Side-chain replacements in a minibinder against an Orf172 DNA-binding domain protein

The binder covered a surface of helices, strands and loops, rich in arginine, on a Bacteriophage T5 Orf172 DNA-binding domain-containing protein from Microbacterium. The target sequence may represent only one domain of that protein. All structures and binding effects described here were predicted by computation, and none was measured in the laboratory.

Target: MSASAGIVHRVSNAHTLPGSCHLCGGSRGTRVSGAWVCADCDWRYGDAPDAELPLPRIDVVYYLRFDRRVKIGTSMRPRQRLASIRHNELLAFERGDRTIERQRHRQFATLREGGEWFTFTAELEAHASALRSAGDPWQLYARWLSEALRA

Starting minibinder, 67 residues: QRYNFTLKELEIILEEIRMGADEKEIEEAIKELGNEEMLEVLQEYEKEDDFDGFLELLFKQVKLAKQ

Backbone model:
């Protein structure tokens, strides 16, 4: 059964992009209004970010597990920041800055063990899992960056 | 730009960061270290709420110190 031109299937009708997505490196895309769009991050294929212009600022609240603790912090350059912190696992990203970070520190205050570290309980795991429901953390970050570049 | 930060000083602060110290804890660690220039540099980045920029500067200083 061939996919008809008039019926849009999300993943099953995704096509191979003409080349790797310039933003996230993904290889799959869809046709939207006569243009290719990356299926992973929604970047319009063929648009090239100006390499001399800075990338948009995307603030995240990050959730890093080390053993039985979770660090809840904020960064506008999460790849660099996460590389600087010992951790076993990146649990989630949440779109937000220091305002959101403070809200989460208050929300989980009873779990705080010192600084920005919190006991990794079922409550925190459920919160991180809900954030991941929209996608893996780095996939979500790429989508937010793509969205900001298109604005 | 090169600052008067020794590799030993840089490694001490970066280890605090690696262990997950927050910005207040890092500032206290720098005060205990006694490097006034590093404290002043951190405070300049704090004015802009740009800890990531401070971290990038530290990494660059390590790279320069190893050349």
């Amino acid at each position: 059964m061939s996919a008809s031109a008039g019926i849009v299937h999300r993943v099953s009708n995704a096509h191979t992009l003409p080349g790797s997505c310039h933003l996230c490196g993904g290889s799959r895309g869809t046709r939207v209004s006569g243009a290719w769009v990356c299926a992973d991050c929604d970047w319009r294929y063929g648009d090239a970010p100006d390499a001399e212009l800075p990338l948009p600022r995307i603030d995240v609240v990050y959730y890093l597990r080390f053993d039985r603790r979770v660090k809840i912090g904020t960064s506008m350059r999460p790849r660099q920041r996460l590389a600087s912190i010992r951790h076993n696992e990146l649990l989630a990203f949440e779109r937000g800055d220091r305002t959101i970070e403070r809200q989460r520190h208050r929300q989980f205050a009873t779990l705080r063990e010192g600084g920005e570290w919190f006991t990794f309980t079922a409550e925190l795991e459920a919160h991180a899992s809900a954030l991941r429901s929209a996608g893996d953390p780095w996939q979500l970050y790429a989508r937010w960056l793509s969205e900001a570049l298109r604005a | 730009q090169r600052y008067n930060f020794t590799l030993k000083e840089l490694e001490i602060i970066l280890e605090e960061i690696r262990m997950g110290a927050d910005e207040k804890e890092i500032e206290e660690a720098i005060k205990e270290l006694g490097n006034e220039e590093m404290l002043e540099v951190l405070q300049e980045y704090e004015k802009e709420d740009d800890f990531d920029g401070f971290l990038e500067l530290l990494f660059k200083q390590v790279k320069l110190a190893k050349q």

In the starting model, the binder met the target through the end of helix 1, the following loop and the start of helix 2, and through helix 4 and the loop before it. Each new design carried one replacement in the binder and was compared with the incumbent, the best design up to that point.

Design 1. M19L was predicted to leave binding about the same. Met19, at the end of binder helix 1, had rested against target Arg86, whereas leucine only grazed Arg86 and Trp117. The shorter, branched side chain kept the hydrophobic character, and its looser contact had no clear cost in this comparison. The starting design remained the incumbent.

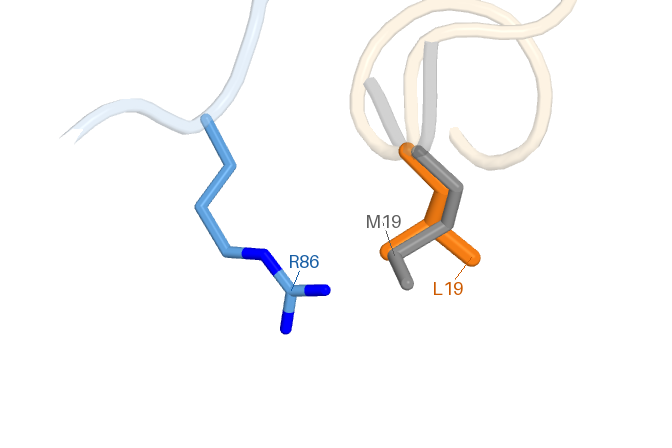
M19L beside target Arg86, with the old side chain in gray, the new one in orange and target residues in blue, as in the other close-ups. These views use one predicted model apiece and draw its polar contacts as dashes; the text goes by what most predictions agree on, which may be fewer bonds.

Design 2. I17Y was expected to reduce affinity sharply. Ile17, in binder helix 1, had made only light contact with target Ser84 and Ile85, yet with tyrosine the model could not place the binder reliably. A large aromatic ring may not have fitted the space occupied by the compact isoleucine.

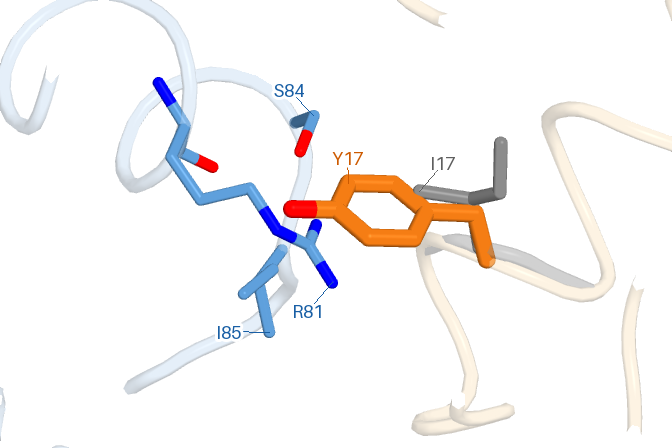
I17Y overlaid on the earlier pose, with target Arg81, Ser84 and Ile85.

Design 3. With D52P, the binder was much less likely to bind, by the model. Asp52, in binder helix 4, had hydrogen-bonded to target Ser75 and the backbone of Met76 and Arg77, and lay against Ser75 and Arg77. Its own backbone bonded to target Gln80. The proline design had no dependable pose. Proline lacks both a carboxylate and a backbone amide hydrogen, so it probably could not sustain this network.

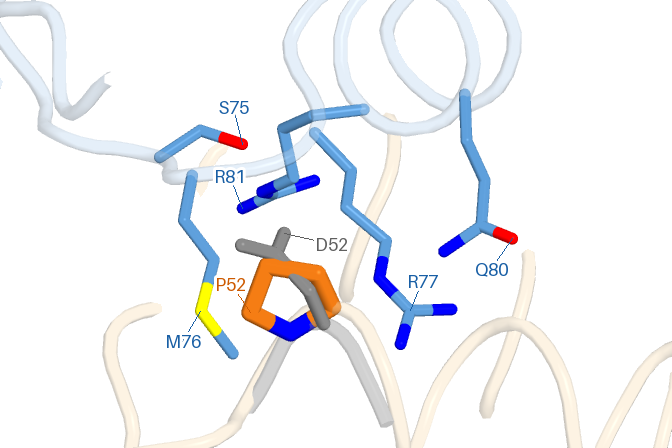
D52P overlaid on the earlier pose, with target Ser75, Met76, Arg77, Gln80 and Arg81.

Design 4. D22N was predicted to weaken binding greatly. Asp22, in the binder loop between helices 1 and 2, had sat against target Glu116, and with asparagine the binder's placement became uncertain. That contact did not explain the result, since removing a negative charge beside a glutamate would ordinarily seem harmless. The charge may instead have suited the basic surface more broadly.

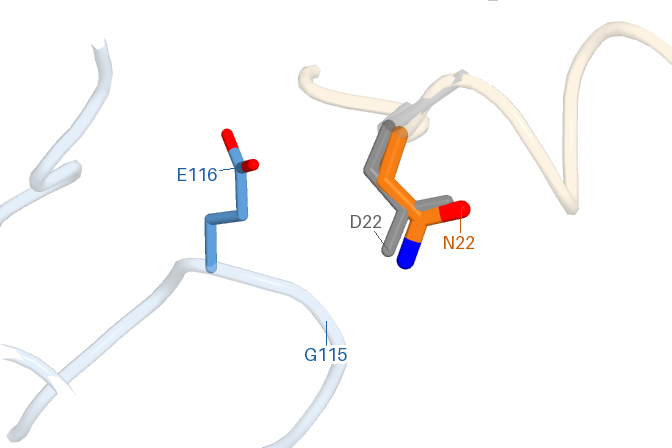
D22N overlaid on the earlier pose, with target Gly115 and Glu116.

Design 5. A large drop in affinity was expected for E25M. Glu25, in binder helix 2, had only brushed target Gly115, but the methionine design yielded no reliable complex. So faint a contact could not account for the effect. Exchanging an acid for a hydrophobic group may have reduced attraction to the target or unsettled the start of the helix.

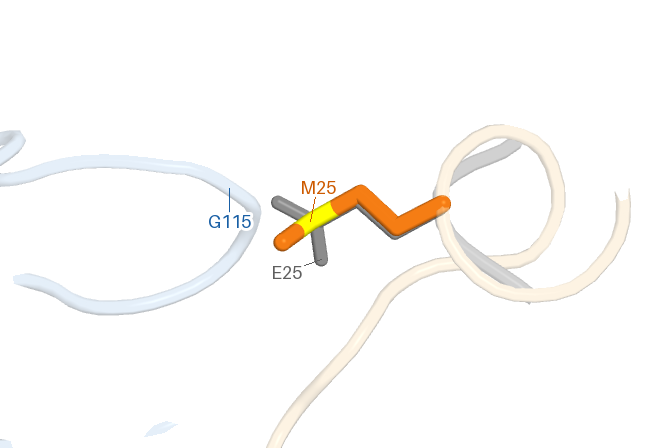
E25M overlaid on the earlier pose, with target Gly115.

Design 6. The F51K design was predicted to bind far more weakly. Phe51, in binder helix 4, had lain against target Arg81, and no convincing pose emerged with lysine. An aromatic ring offers arginine a flat, electron-rich face. Lysine removed that face and introduced a positive charge likely to repel it.

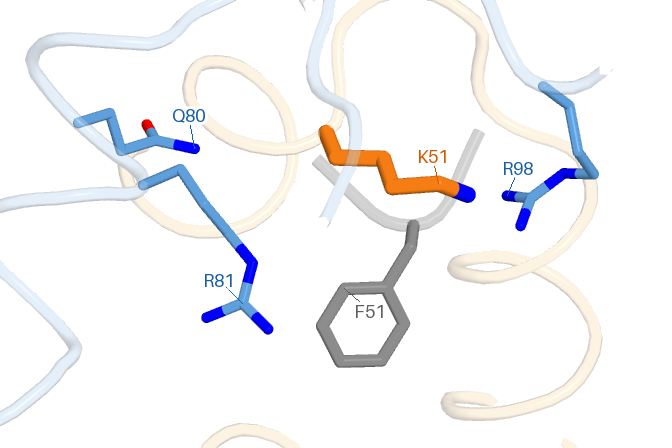
F51K overlaid on the earlier pose, with target Gln80, Arg81 and Arg98.

Design 7. F51Q also made binding much less likely, by the model. In place of the packing between binder Phe51 and target Arg81, there was again no trustworthy arrangement of the chains. Because glutamine is neutral, repulsion alone could not explain both results at this position. Loss of the large hydrophobic ring was the more plausible common cause.

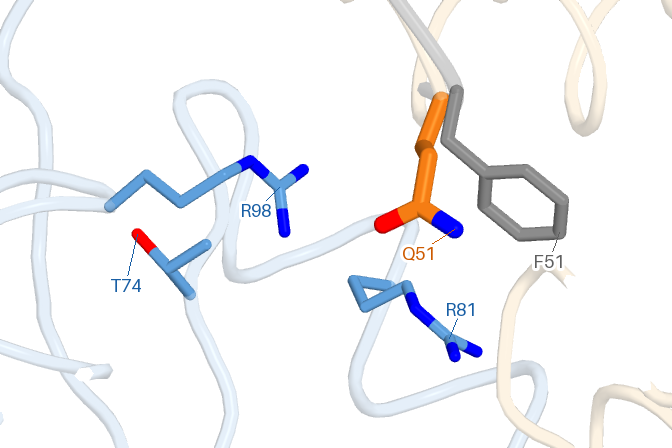
F51Q overlaid on the earlier pose, with target Thr74, Arg81 and Arg98.

Design 8. E23R was predicted to weaken binding substantially. Glu23, in binder helix 2, had formed a salt bridge with target Arg98, and the replacement put a positive charge near that same arginine. The binder shifted on the target, and its Asp52 lost the hydrogen bond to the backbone of target Arg77. Turning attraction into repulsion was the likely cause.

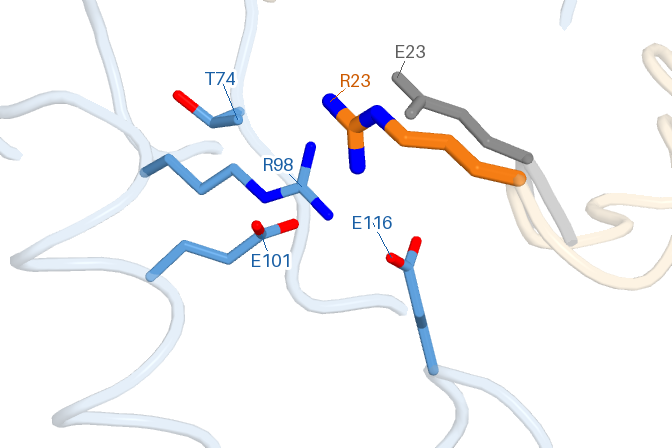
E23R with target Thr74, Arg98, Glu101 and Glu116.

Design 9. K24S was expected to enhance affinity, and the design became the incumbent. Neither lysine nor serine at this position in binder helix 2 made a lasting contact with the target. Binder Asp52 even lost its hydrogen bond to the backbone of target Arg77, so the contacts did not explain the gain. Removing a positive charge next to the acidic Asp22 and Glu23 may have eased the approach to a basic surface.

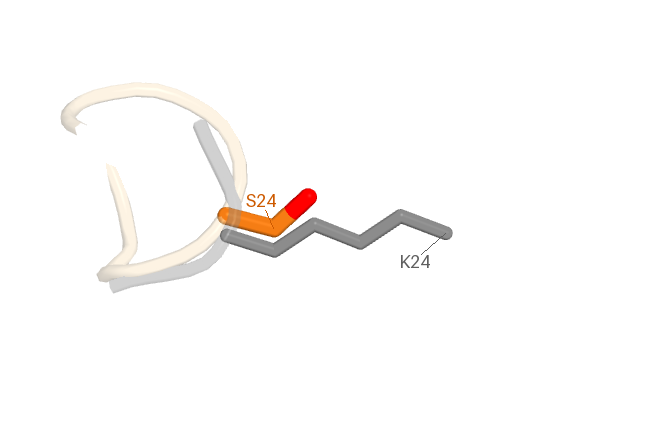
K24S, with no target residue near enough to be drawn.

Design 10. Adding G20V to the K24S incumbent gave a design predicted to bind much more weakly. The backbone of Gly20, in the binder loop after helix 1, had hydrogen-bonded to target Lys71 and Trp117. With valine, the pose was no longer well defined. Glycine permits tight turns and close backbone approach, both of which a branched side chain probably obstructed.

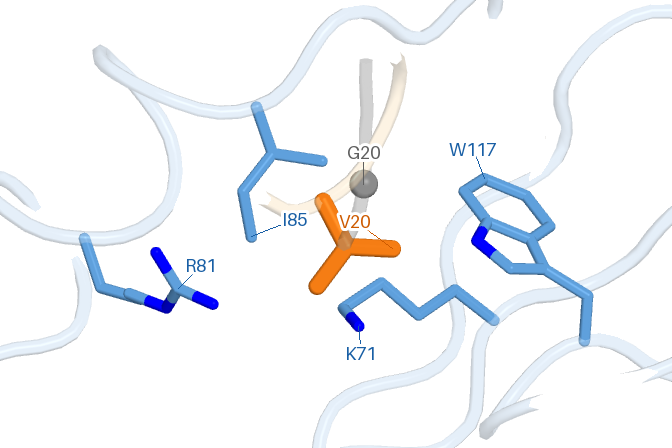
G20V with target Lys71, Arg81, Ile85 and Trp117.

Design 11. F59T was expected to reduce affinity markedly. Phe59, in binder helix 4, had packed against target Gln80, while threonine kept no consistent contact with the target. The small polar side chain apparently could not cover the surface that the ring had reached.

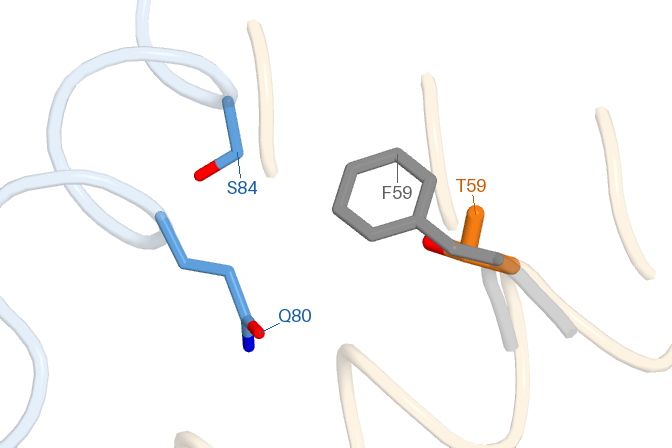
F59T with target Gln80 and Ser84.

Design 12. The model rated I17H far less likely to bind. Binder Ile17 had lightly touched target Ser84 and Ile85, and histidine, like tyrosine, left the complex without a reliable pose. Both replacements put a ring bearing polar atoms in place of an aliphatic group. Isoleucine may have mattered for shaping this end of helix 1 more than for direct contact.

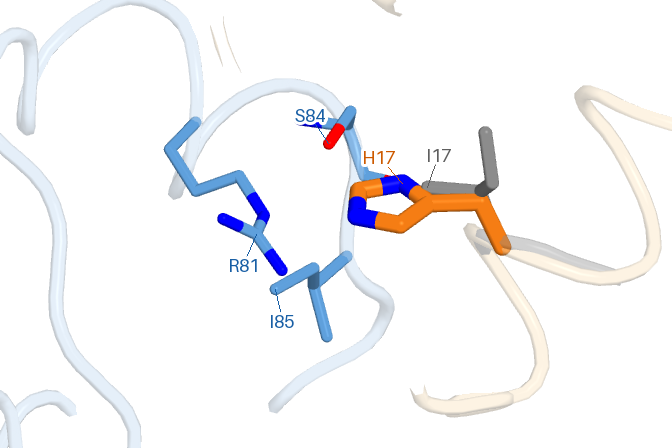
I17H overlaid on the earlier pose, with target Arg81, Ser84 and Ile85.

Design 13. With E40K, the binder was predicted to bind more tightly, and K24S/E40K became the incumbent. Position 40, in binder helix 3, had no persistent contact with the target before or after, so the interface offered no explanation. A lysine might have relieved repulsion within this acid-rich helix. The result argued against a simple rule that a more negative binder suited this target.

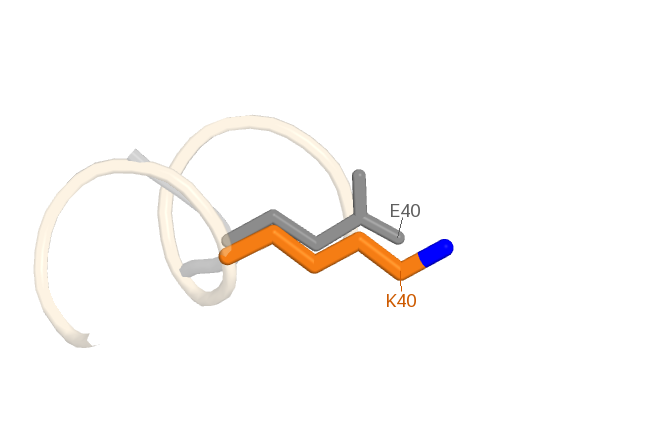
E40K, with no target residue near enough to be drawn.

Design 14. M19L, now made on K24S/E40K, was predicted to weaken binding. As before, the packing of binder Met19 against target Arg86 gave way to glancing contacts with Arg86 and Trp117. The same change had been about neutral in the starting design, so any advantage of the longer, flexible methionine appeared to depend on the rest of the binder.

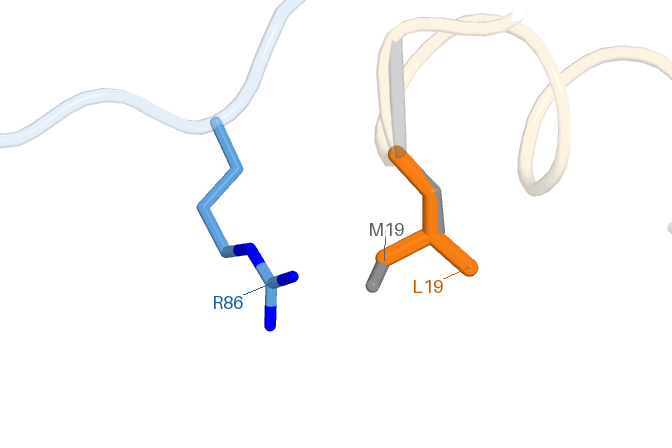
M19L in the K24S/E40K binder, with target Arg86.

Design 15. Reduced affinity was expected for A21D. In the binder loop after helix 1, both alanine and aspartate only skimmed target Lys71 and Arg81, and the new acid formed no salt bridge with either. Binder Arg18 meanwhile lost its backbone hydrogen bond to the backbone of target Ser84. The larger, charged side chain may have disturbed the seating of the loop.

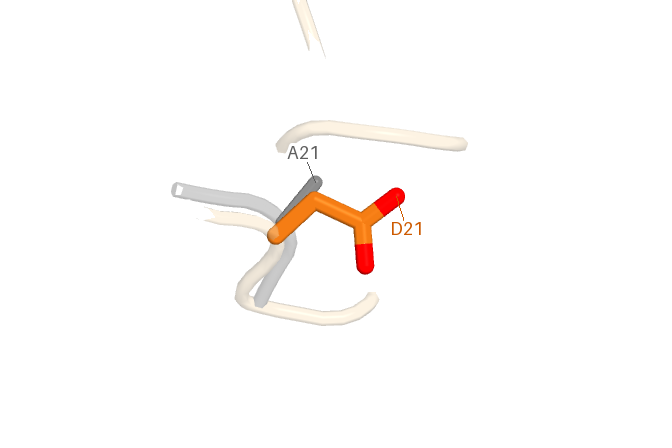
A21D, shown without target residues.

Design 16. F59K was predicted to weaken binding greatly. The packing of binder Phe59 on target Gln80 was exchanged for a hydrogen bond from lysine to target Ser84, and other contacts rearranged. Binder Asp52 regained its bond to the Arg77 backbone and formed a salt bridge with Arg81, while binder Glu56 came to rest on Gln80. However, target Gln80 lost its bond to the Asp52 backbone and its packing with binder Leu55, and the backbone bond between binder Arg18 and target Ser84 disappeared. Together with F59T, this suggested that the ring helped seat helix 4 and that new polar contacts were a poor substitute.

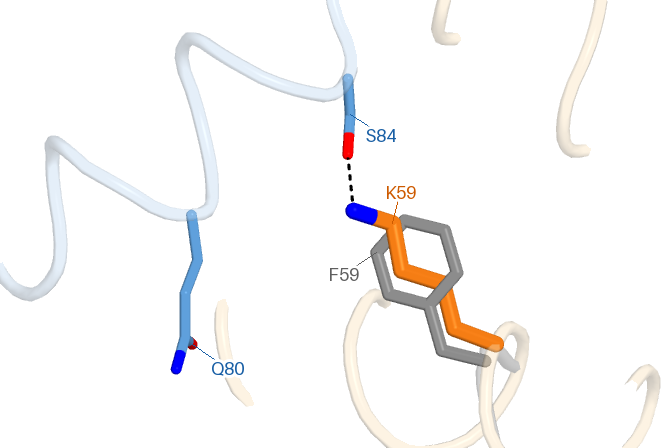
F59K with target Gln80 and Ser84.

Design 17. The R18Q design was less likely to bind, by the model. Arg18, in binder helix 1, had made backbone-to-backbone hydrogen bonds with target Ser84 and Arg86, and packed against Arg86 despite their like charges. Glutamine kept the bonds and the packing and removed the apparent repulsion, so the contacts did not account for the outcome.

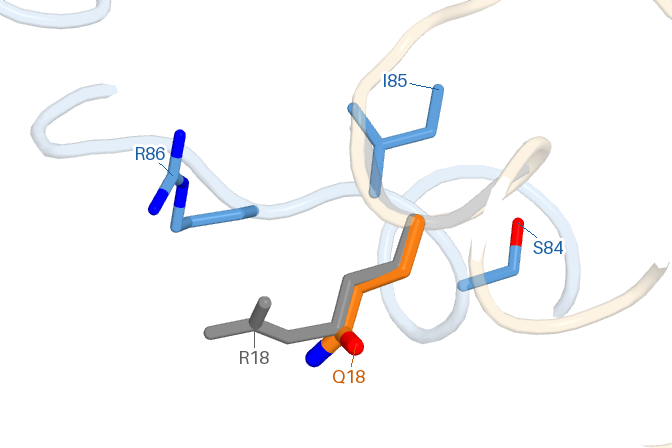
R18Q with target Ser84, Ile85 and Arg86.

Design 18. R18M was likewise expected to reduce affinity. Methionine preserved the backbone bonds to target Ser84 and Arg86 and the packing against Arg86, again without the like charge. Since neither a polar nor a hydrophobic neutral residue matched binder Arg18, its guanidinium group may have contributed something itself. Such groups can stack on one another, although that was not established here.

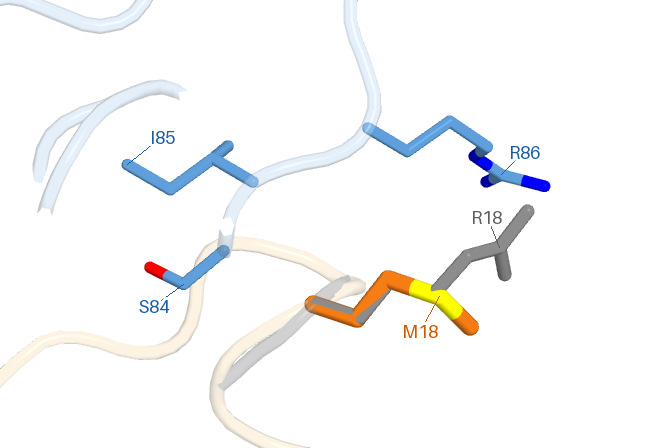
R18M with target Ser84, Ile85 and Arg86.

Design 19. With D22T, the binder was predicted to bind far more weakly. Threonine in the binder loop still lay against target Glu116, as aspartate had, leaving the loss unexplained by that contact. Threonine and asparagine both lack the carboxylate, which suggested that its charge or geometry mattered at the start of helix 2.

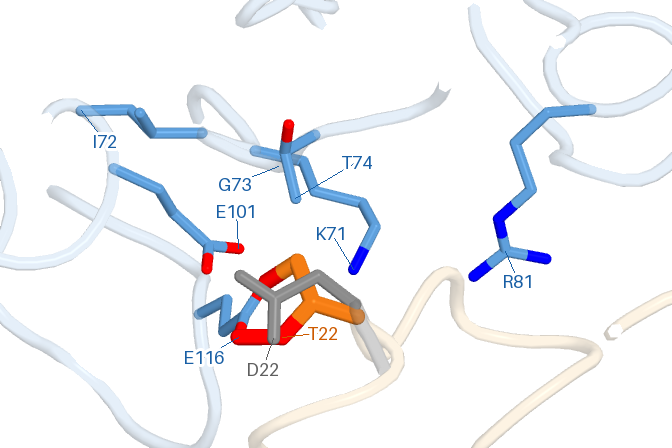
D22T with the earlier binder overlaid on the new pose, showing target residues including Lys71, Arg81, Glu101 and Glu116.

The best design overall was K24S/E40K, which had a confidently modelled interface and was predicted to bind far more tightly than the starting binder. Neither replaced residue made steady contact with the target. Relative to the start, binder Asp50 had gained a salt bridge with target Arg77, and binder Leu55 also packed against target Gln80. Binder Asp52 now lay against target Met76 but no longer bonded to the Arg77 backbone.

Final minibinder: QRYNFTLKELEIILEEIRMGADESEIEEAIKELGNEEMLKVLQEYEKEDDFDGFLELLFKQVKLAKQ

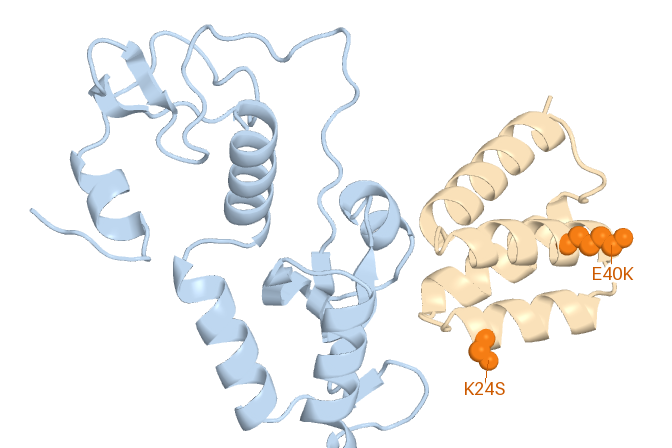
The whole final complex, with the target in pale blue, the binder in pale orange and the side chains that differ from the start as orange spheres.

The predictions favored a binder that met this target with well-placed acids, aromatic rings and a close-fitting loop. In helix 4, they favored phenylalanine at 51 and 59, against target Arg81 and Gln80, and aspartate at 52 for hydrogen bonding around target Ser75 and Met76. Glutamate was preferred at 23, opposite target Arg98. Binder Asp49, Asp50 and Glu56 also formed salt bridges and Leu55 added packing, but these positions were not varied.

Around the end of helix 1, the model preferred aliphatic Ile17, Arg18 and, less decisively, Met19, the last two lying against target Arg86. It also preferred Gly20 for backbone bonds to target Lys71 and Trp117, a small Ala21, and acids at 22 and 25 for reasons the contacts left unclear. Away from direct contact, it favored serine at 24 and lysine at 40.

The changes to avoid, on these predictions, were rings at 17, a branched residue at 20, a positive charge at 23, proline at 52, polar substitutes for Phe51 or Phe59, and removal of the acids at 22 and 25. Adding an acid at 21 or neutralizing Arg18 was also disfavored, although both looked sensible beside the target's basic residues.